Designing a minibinder against a YdhG-like domain-containing protein

The target is a YdhG-like domain-containing protein from Actinomycetes.

Target sequence: MTVPAPPDHGDRSTRPNDGDVDAHLATVEPVARREDAQAVLALMREVTGAEPVLWGGSMVGFGRQPYRTADGKEREWFAVGLAARKAALTLYGLTYDGAQTDVLERLGPHTTGKGCLYLKRLSEVDLEVLRELVATAWSRNHTPD

Starting binder: QLRLEDLGPAEYAQVMMRAQDRFAERTGVYFADILTMTDPDRKAEYKAAFKEAAQEVLEEYEQ

Computed backbone of the complex, before any changes:
Amino acid sequence: MTVPAPPDHGDRSTRPNDGDVDAHLATVEPVARREDAQAVLALMREVTGAEPVLWGGSMVGFGRQPYRTADGKEREWFAVGLAARKAALTLYGLTYDGAQTDVLERLGPHTTGKGCLYLKRLSEVDLEVLRELVATAWSRNHTPD
Amino acid sequence: QLRLEDLGPAEYAQVMMRAQDRFAERTGVYFADILTMTDPDRKAEYKAAFKEAAQEVLEEYEQ
Repeated sequence: MTVPAPPDHGDRSTRPNDGDVDAHLATVEPVARREDAQAVLALMREVTGAEPVLWGGSMVGFGRQPYRTADGKEREWFAVGLAARKAALTLYGLTYDGAQTDVLERLGPHTTGKGCLYLKRLSEVDLEVLRELVATAWSRNHTPD
Repeated sequence: QLRLEDLGPAEYAQVMMRAQDRFAERTGVYFADILTMTDPDRKAEYKAAFKEAAQEVLEEYEQ
């Protein structure tokens, strides 16, 4: 009998878990996506001074950002993070509330969604601008214990 | 009763991931490649996938 995976490790979960972040990123395809994700992970680790945590099946987050949904439920999220999925490389936390619009203009090719930044290739953007985006988001979003 | 605009960052991340996966599954084209596309049929396909993903997440979070 195999032990079923804990429910917090699935792609439908938004919960943190004890999954191995480096091992997870090592499975990412294609190689270009994997290398870009590993570089973003390293950048985020350096800027935040924190250790990454796996959330659900594919989201990697740093820090903590509690929030409340309109129905009054209190929830936890991470302050900055990434997901390296086949469909896209997504960075989280950098653009909440339309923040950092002027900095984004210096970044290079990207697309934004609500709270999300999508990159095609890390080599096409200015890493120092990305570092600035992460640092500002970390300072704004992270709620220390 | 939650609406899409009431979702927090974690729920919205779920919507976006599911929409992108559905889009890729249906079209054979990844969302990241759509960044350079102007094809209105591709855009419409993504919007449909987005609506479906949003409904799914809203239903799960209302439970």

Every structure and binding outcome here comes from computed models of the complex, not from measurement.

1. How would the binder swaps Y12H+R26Q+Y61V change the interaction with the target? They are predicted to strengthen it, and this mutant becomes the working design. Binder H12 lies against target K114 as the tyrosine did, and position 26 has no steady contact either way. V61 gives up a hydrogen bond to target T14 and only grazes target K73 and R75. The gain may lie elsewhere, since binder D6 adds a backbone hydrogen bond with target A70 and binder M16 meets target G113 and C116.

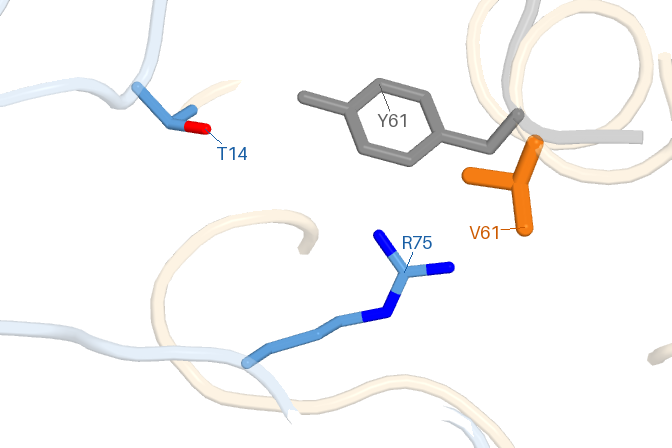
Y61V beside target T14 and R75, with the old side chain gray, the new one orange and target residues blue. Only one of the repeated predictions is pictured each time, with dashes for its possible hydrogen bonds; the text goes by what most predictions agree on, which may be fewer bonds.

2. Does the L35F+T36R mutant lose affinity for the target? No, predicted affinity is about the same, so the working design stays. In the binder's central loop, F35 keeps leucine's contacts with target H110, T111 and K120 and adds Y118 and L119, while position 36 remains unengaged. Touching more of the target brings no clear benefit here.

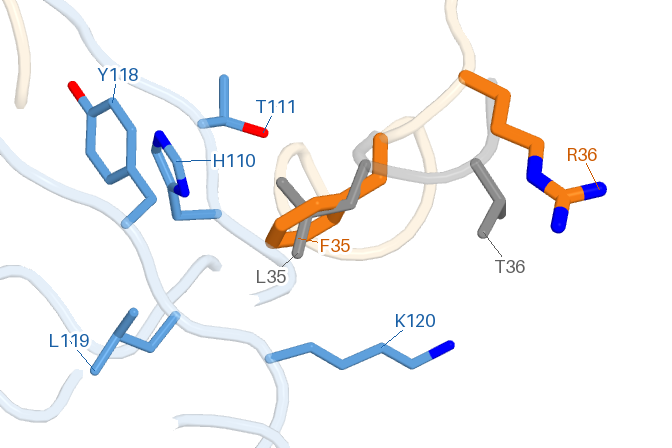
L35F+T36R with target H110, T111, Y118, L119 and K120.

3. Should I prioritize A32W+E56D when choosing which binders to make? No, predicted binding falls. W32 reaches target Y118, L119 and K120, but its backbone hydrogen bond with target A87 is lost and the binder shifts. The shorter D56 also drops the salt bridge to target R12. Either loss could be responsible.

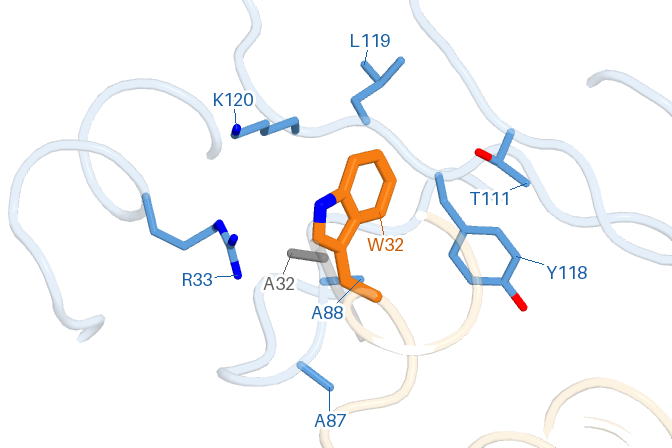
A32W with target A87, Y118, L119 and K120.

4. Does F31Y+A32V+L35M retain, exceed or fall short of the working design's binding? It is predicted to fall far short. The original loop residues hold target A87 through backbone hydrogen bonds and rest against target H110, T111, Y118 and K120. The mutant cannot be placed reliably, so no new contacts explain the drop.

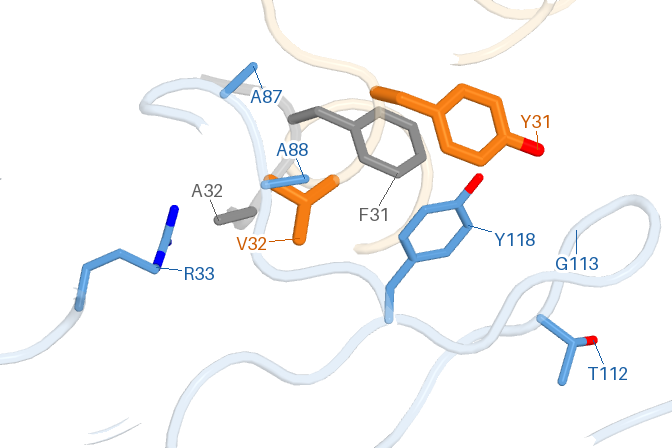
F31Y+A32V laid onto the working design's pose, near target A87, A88 and Y118.

5. How would Y46F+V61E change the interaction? It would strengthen it in the model, and both swaps join the working design. Where valine only brushed target R75, E61 forms a salt bridge with it. Position 46 has no steady target contact before or after, so the new charge pair is the likelier cause, though it is not tested alone.

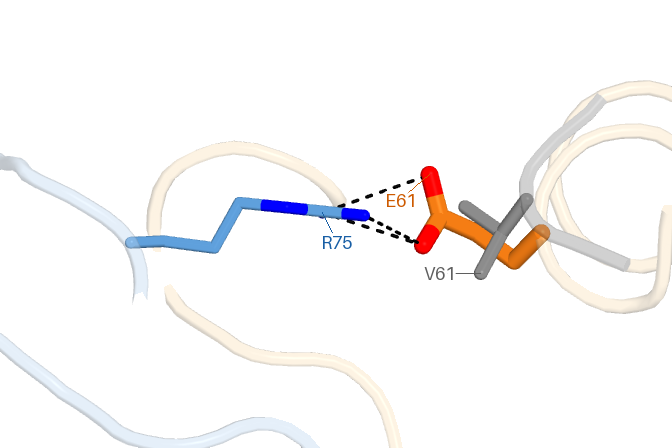
V61E beside target R75.

6. Does the D6P+A13S mutant lose affinity? Yes, the predicted loss is large, and no dependable binding arrangement emerges. In the working design, D6 touches target A70, and A13, on the first helix, sits against target W77 and Y92. A hydroxyl may suit that aromatic patch poorly, or proline may distort the binder's opening loop.

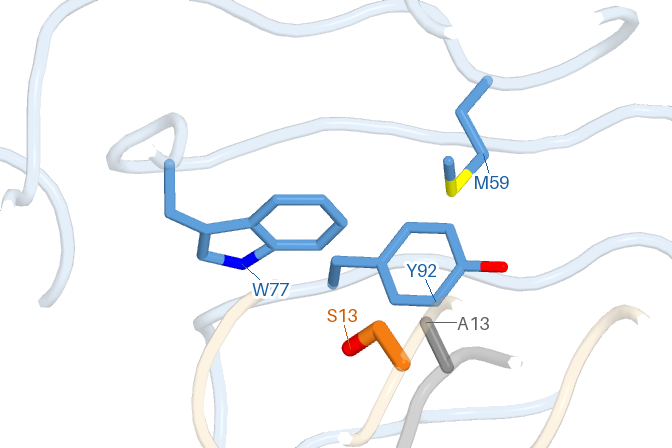
A13S laid onto the working design's pose, near target M59, W77 and Y92.

7. Should I prioritize E11I+E60D? No, predicted binding falls sharply. Binder E11 hydrogen-bonds to target Y67 and forms a salt bridge with target R75, whereas isoleucine can do neither and scarcely reaches that tyrosine. D60 keeps the salt bridge to target R12, which points toward position 11 as the costlier change.

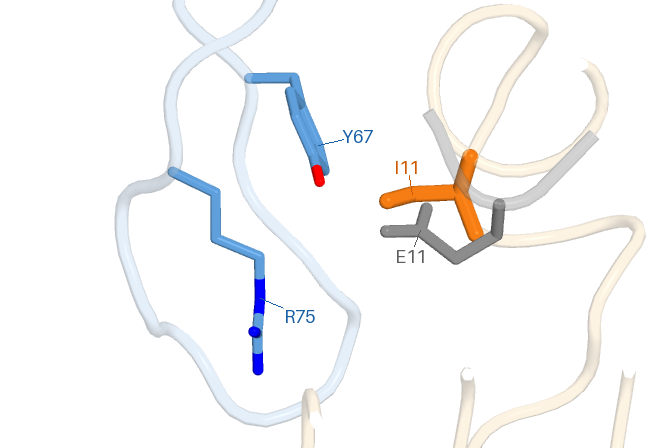
E11I with target Y67 and R75.

8. Does Q20F+E60V retain, exceed or fall short of the working design's binding? Its computed binding falls far short. F20 turns glutamine's glancing contacts into packing against target A88 and Y118, but V60 cannot pair with target R12. Binder Q14 also loses its hydrogen bond to the backbone of target D11, suggesting a looser hold on the target's N-terminal loop.

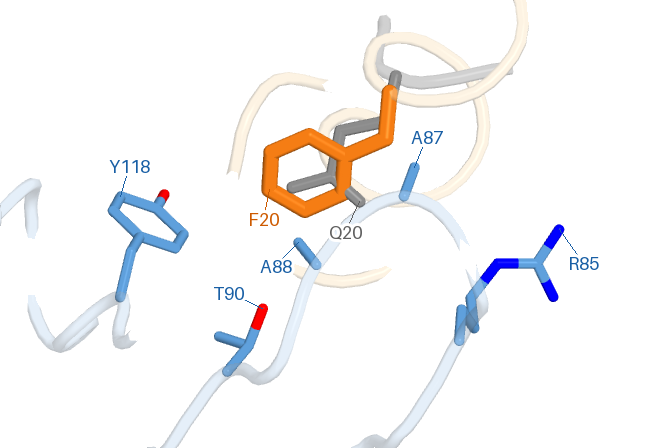
Q20F with target R85, A87, A88, T90 and Y118.

9. How would E11V+Y30V change the interaction? It is expected to weaken it greatly. V11 loses the hydrogen bond to target Y67 and the salt bridge to target R75. The smaller V30 still touches target A87 but no longer target K86. A new backbone hydrogen bond from binder L7 to target Y67 apparently cannot compensate.

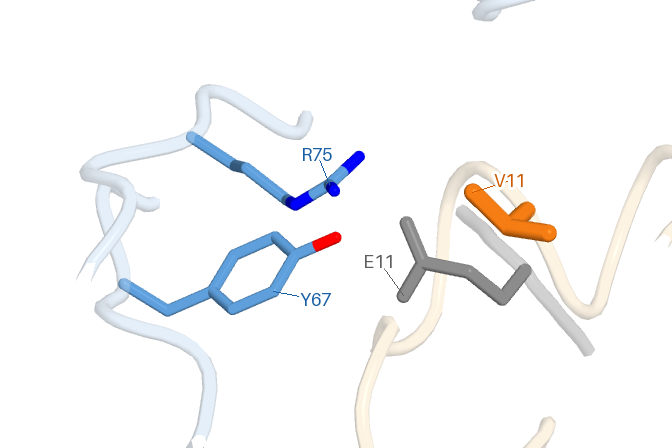
E11V with target Y67 and R75.

10. Does the F31Y+L35Y+E56D mutant lose affinity? Yes, modelled affinity drops. Y31 keeps target Y118 and adds target T111, but Y35 leaves the patch that leucine occupied on target T111, Y118 and K120. D56 again loses the salt bridge to target R12. These losses plausibly outweigh the added contact.

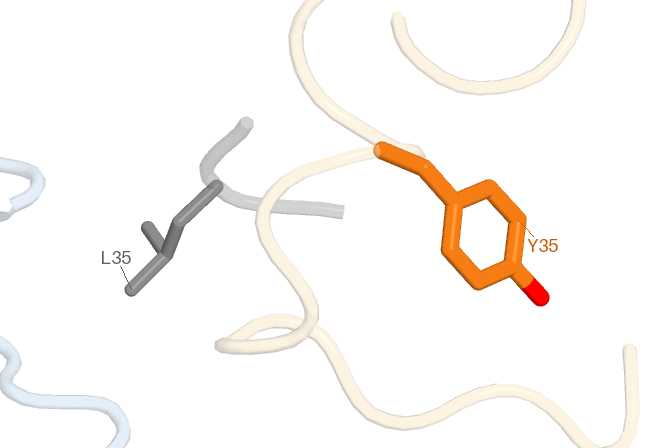
L35Y with the old binder laid onto the new pose and no target residue close enough to draw.

11. Should I prioritize F31I+E56I+E60Q? No, binding is predicted to fall. I31 touches target A87 in place of target Y118, and the neutral replacements at 56 and 60 lose their salt bridges to target R12. That arginine seems to favor acidic partners on the binder's second helix, although the loop swap may contribute.

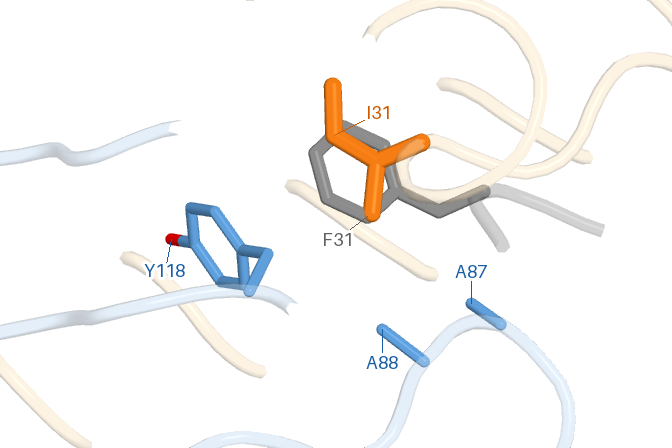
F31I with target A87, A88 and Y118.

12. Does A10E+L35W retain, exceed or fall short of the working design's binding? It falls far short in the prediction. Binder A10 fits among target T14, Y67 and W77. Glutamate hydrogen-bonds to the backbone of that threonine but loses the tyrosine, and binder A13 parts from the tryptophan. Meanwhile W35 trades leucine's packing for a faint touch on target K120. Both replacements may be too bulky.

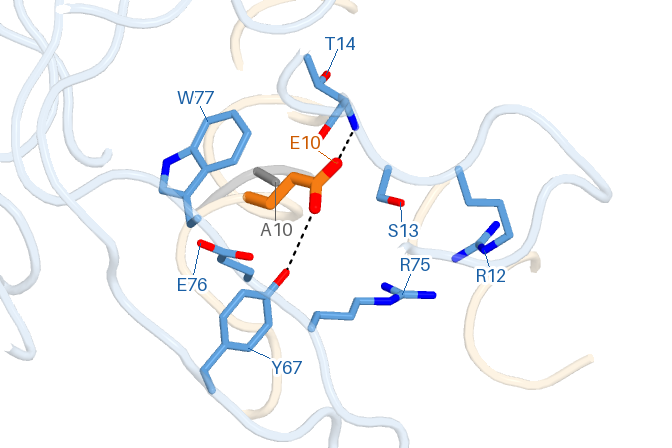
A10E with target S13, T14, Y67 and W77.

13. How would A32P+E61S change the interaction? It is predicted to weaken it. P32, which has no backbone NH to donate, loses the hydrogen bond with target A87. S61 makes backbone hydrogen bonds to target K73 and R75 but gives up the salt bridge. Either change could account for the decline.

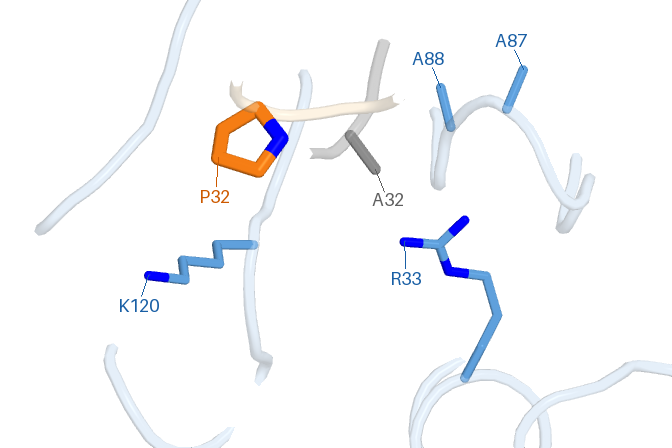
A32P with target R33, A87, A88 and K120.

14. Does the R18H+Y30T mutant lose affinity? Yes, predicted affinity drops steeply. H18 removes a positive charge close to target R12, but also the packing that binder R18 provided there. T30, like valine before it, keeps target A87 and loses target K86. Any relief from repulsion seems smaller than the cost of the lost contacts.

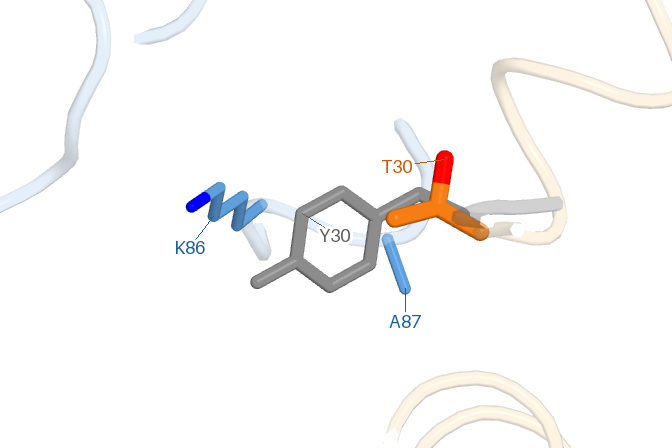
Y30T with target K86 and A87.

15. Should I prioritize A32V+L35M? Yes, predicted binding rises, and both swaps enter the working design. V32 preserves the backbone hydrogen bond with target A87 and adds packing against target A87 and K120. Flexible M35 keeps leucine's partners, reaches target L119 and gains a backbone hydrogen bond to target T111. The same pair appears in mutant 4, which casts suspicion on F31Y, though that mutant also differs at positions 46 and 61.

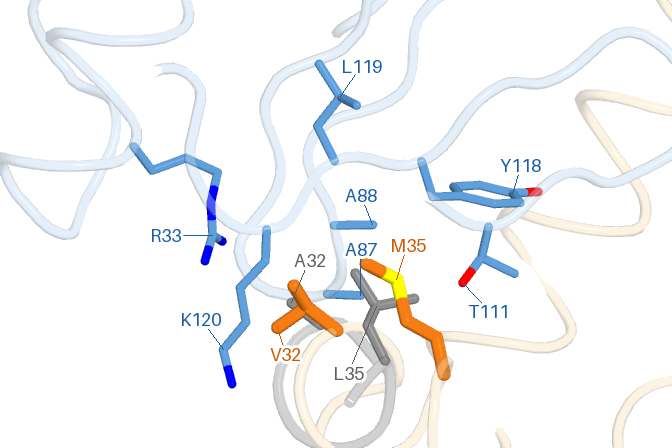
A32V+L35M with target A87, T111, Y118, L119 and K120.

16. Does A10P+E60Y retain, exceed or fall short of the working design's binding? It is predicted to fall far short, with no trustworthy placement on the target. Proline may disturb the close fit of binder A10, including its backbone hydrogen bond to target Y67. Y60 also lacks the charge that pairs with target R12.

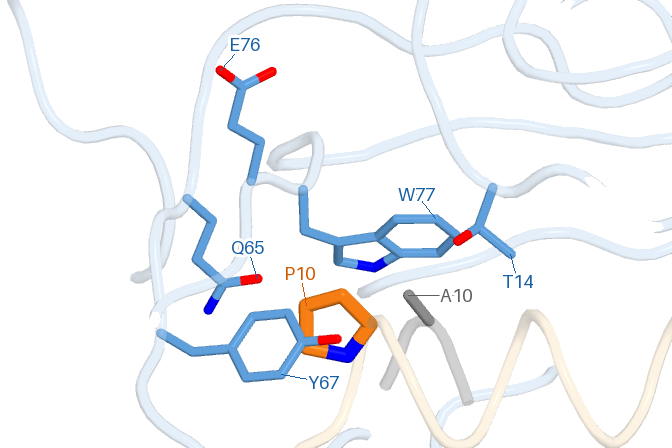
A10P laid onto the working design's pose, near target T14, Y67 and W77.

17. How would Q20E+F31Y+E61V change the interaction? The model suggests little change, so the working design stays. E20 turns a hydrogen bond with target R85 into a salt bridge and hydrogen-bonds to target Y118, which binder Y31 still touches. Against that, V61 loses salt bridges to target K73 and R75, and binder V32 loses its backbone bond with target A87. Gains and losses may cancel.

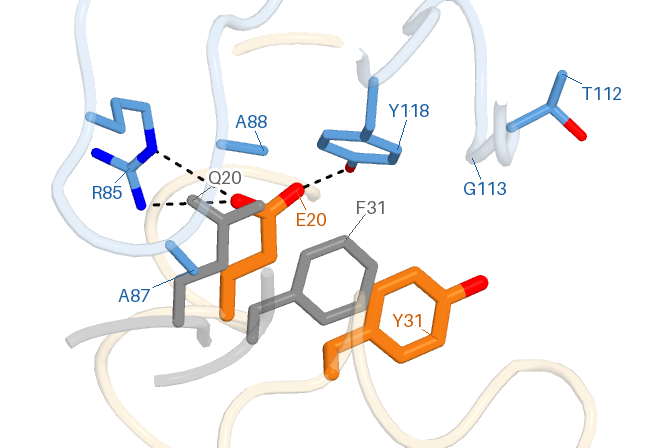
Q20E+F31Y with target R85, A87 and Y118.

18. Does the F31Y+R42L+E61V mutant lose affinity? Yes, computed affinity falls. Y31 stays on target Y118, position 42 has no steady contact either way, and V61 again forfeits the salt bridges to target K73 and R75. Comparison with mutant 17 suggests that Q20E compensates there, although R42L could carry its own cost.

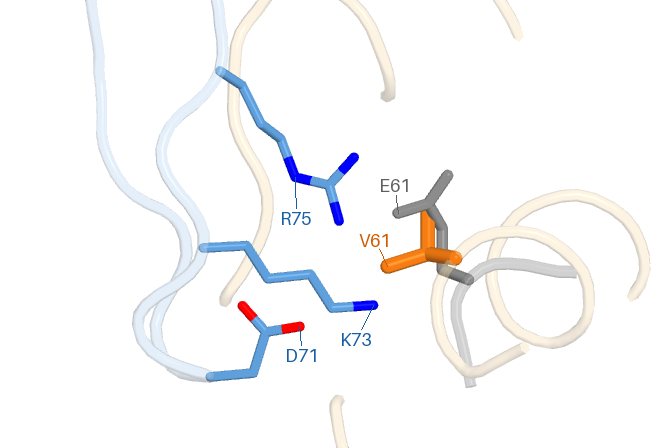
E61V with target D71, K73 and R75.

19. Should I prioritize E11S+A13K+M16V? No, predicted binding falls heavily, and the binder's position becomes uncertain. S11 removes the charge facing target R75, K13 puts a long, charged side chain where alanine met target W77 and Y92, and V16 shortens the residue that reached target Y118. Any of these could contribute.

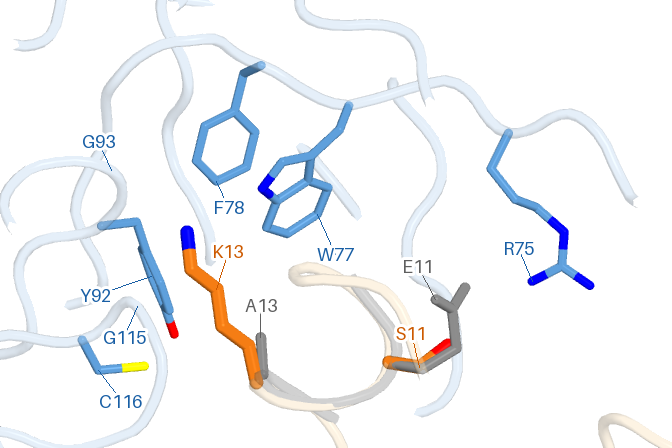
E11S+A13K laid onto the working design's pose, near target R75, W77 and Y92.

The best design overall is mutant 15, predicted to bind far better than the starting binder. It carries Y12H+R26Q+A32V+L35M+Y46F+Y61E.

Final sequence: QLRLEDLGPAEHAQVMMRAQDRFAEQTGVYFVDIMTMTDPDRKAEFKAAFKEAAQEVLEEEEQ

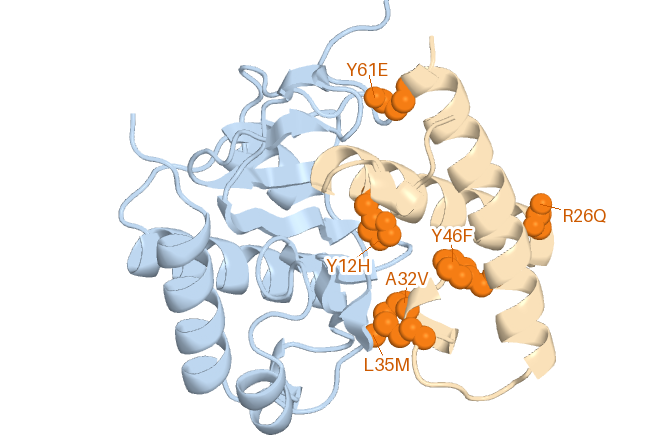
The final complex, with the target pale blue, the binder pale orange and side chains that differ from the start as orange spheres.

Because the swaps come in groups, preferences at single positions are inferences. On the binder's first helix, the predictions favor small alanines at 10 and 13 against the aromatic patch of target Y67, W77 and Y92, and glutamate at 11 for target Y67 and R75. Binder Q14 bonds to the backbone of target D11, a link missing from many mutants with weaker predicted binding. Binder M17, Q20 and D21 meet target R85, and glutamate also appears acceptable at 20.

In the binder's central loop, the predictions favor tyrosine at 30 for target K86 and A87, phenylalanine at 31 for target Y118, and a compact residue such as valine at 32 that preserves the backbone bond with target A87. Position 35 suits a hydrophobic side chain such as methionine, lying across target T111, Y118, L119 and K120. On the second helix, they favor glutamates at 60 for target R12 and at 61 for target K73 and R75. Binder E56 also seems worth keeping, though it has no steady contact in the final model.

The predictions disfavor larger residues or proline at binder positions 10 and 13, tryptophan or proline at 32, tyrosine or tryptophan at 35, a small residue at 30, and removal of the acidic groups facing target R12 and R75.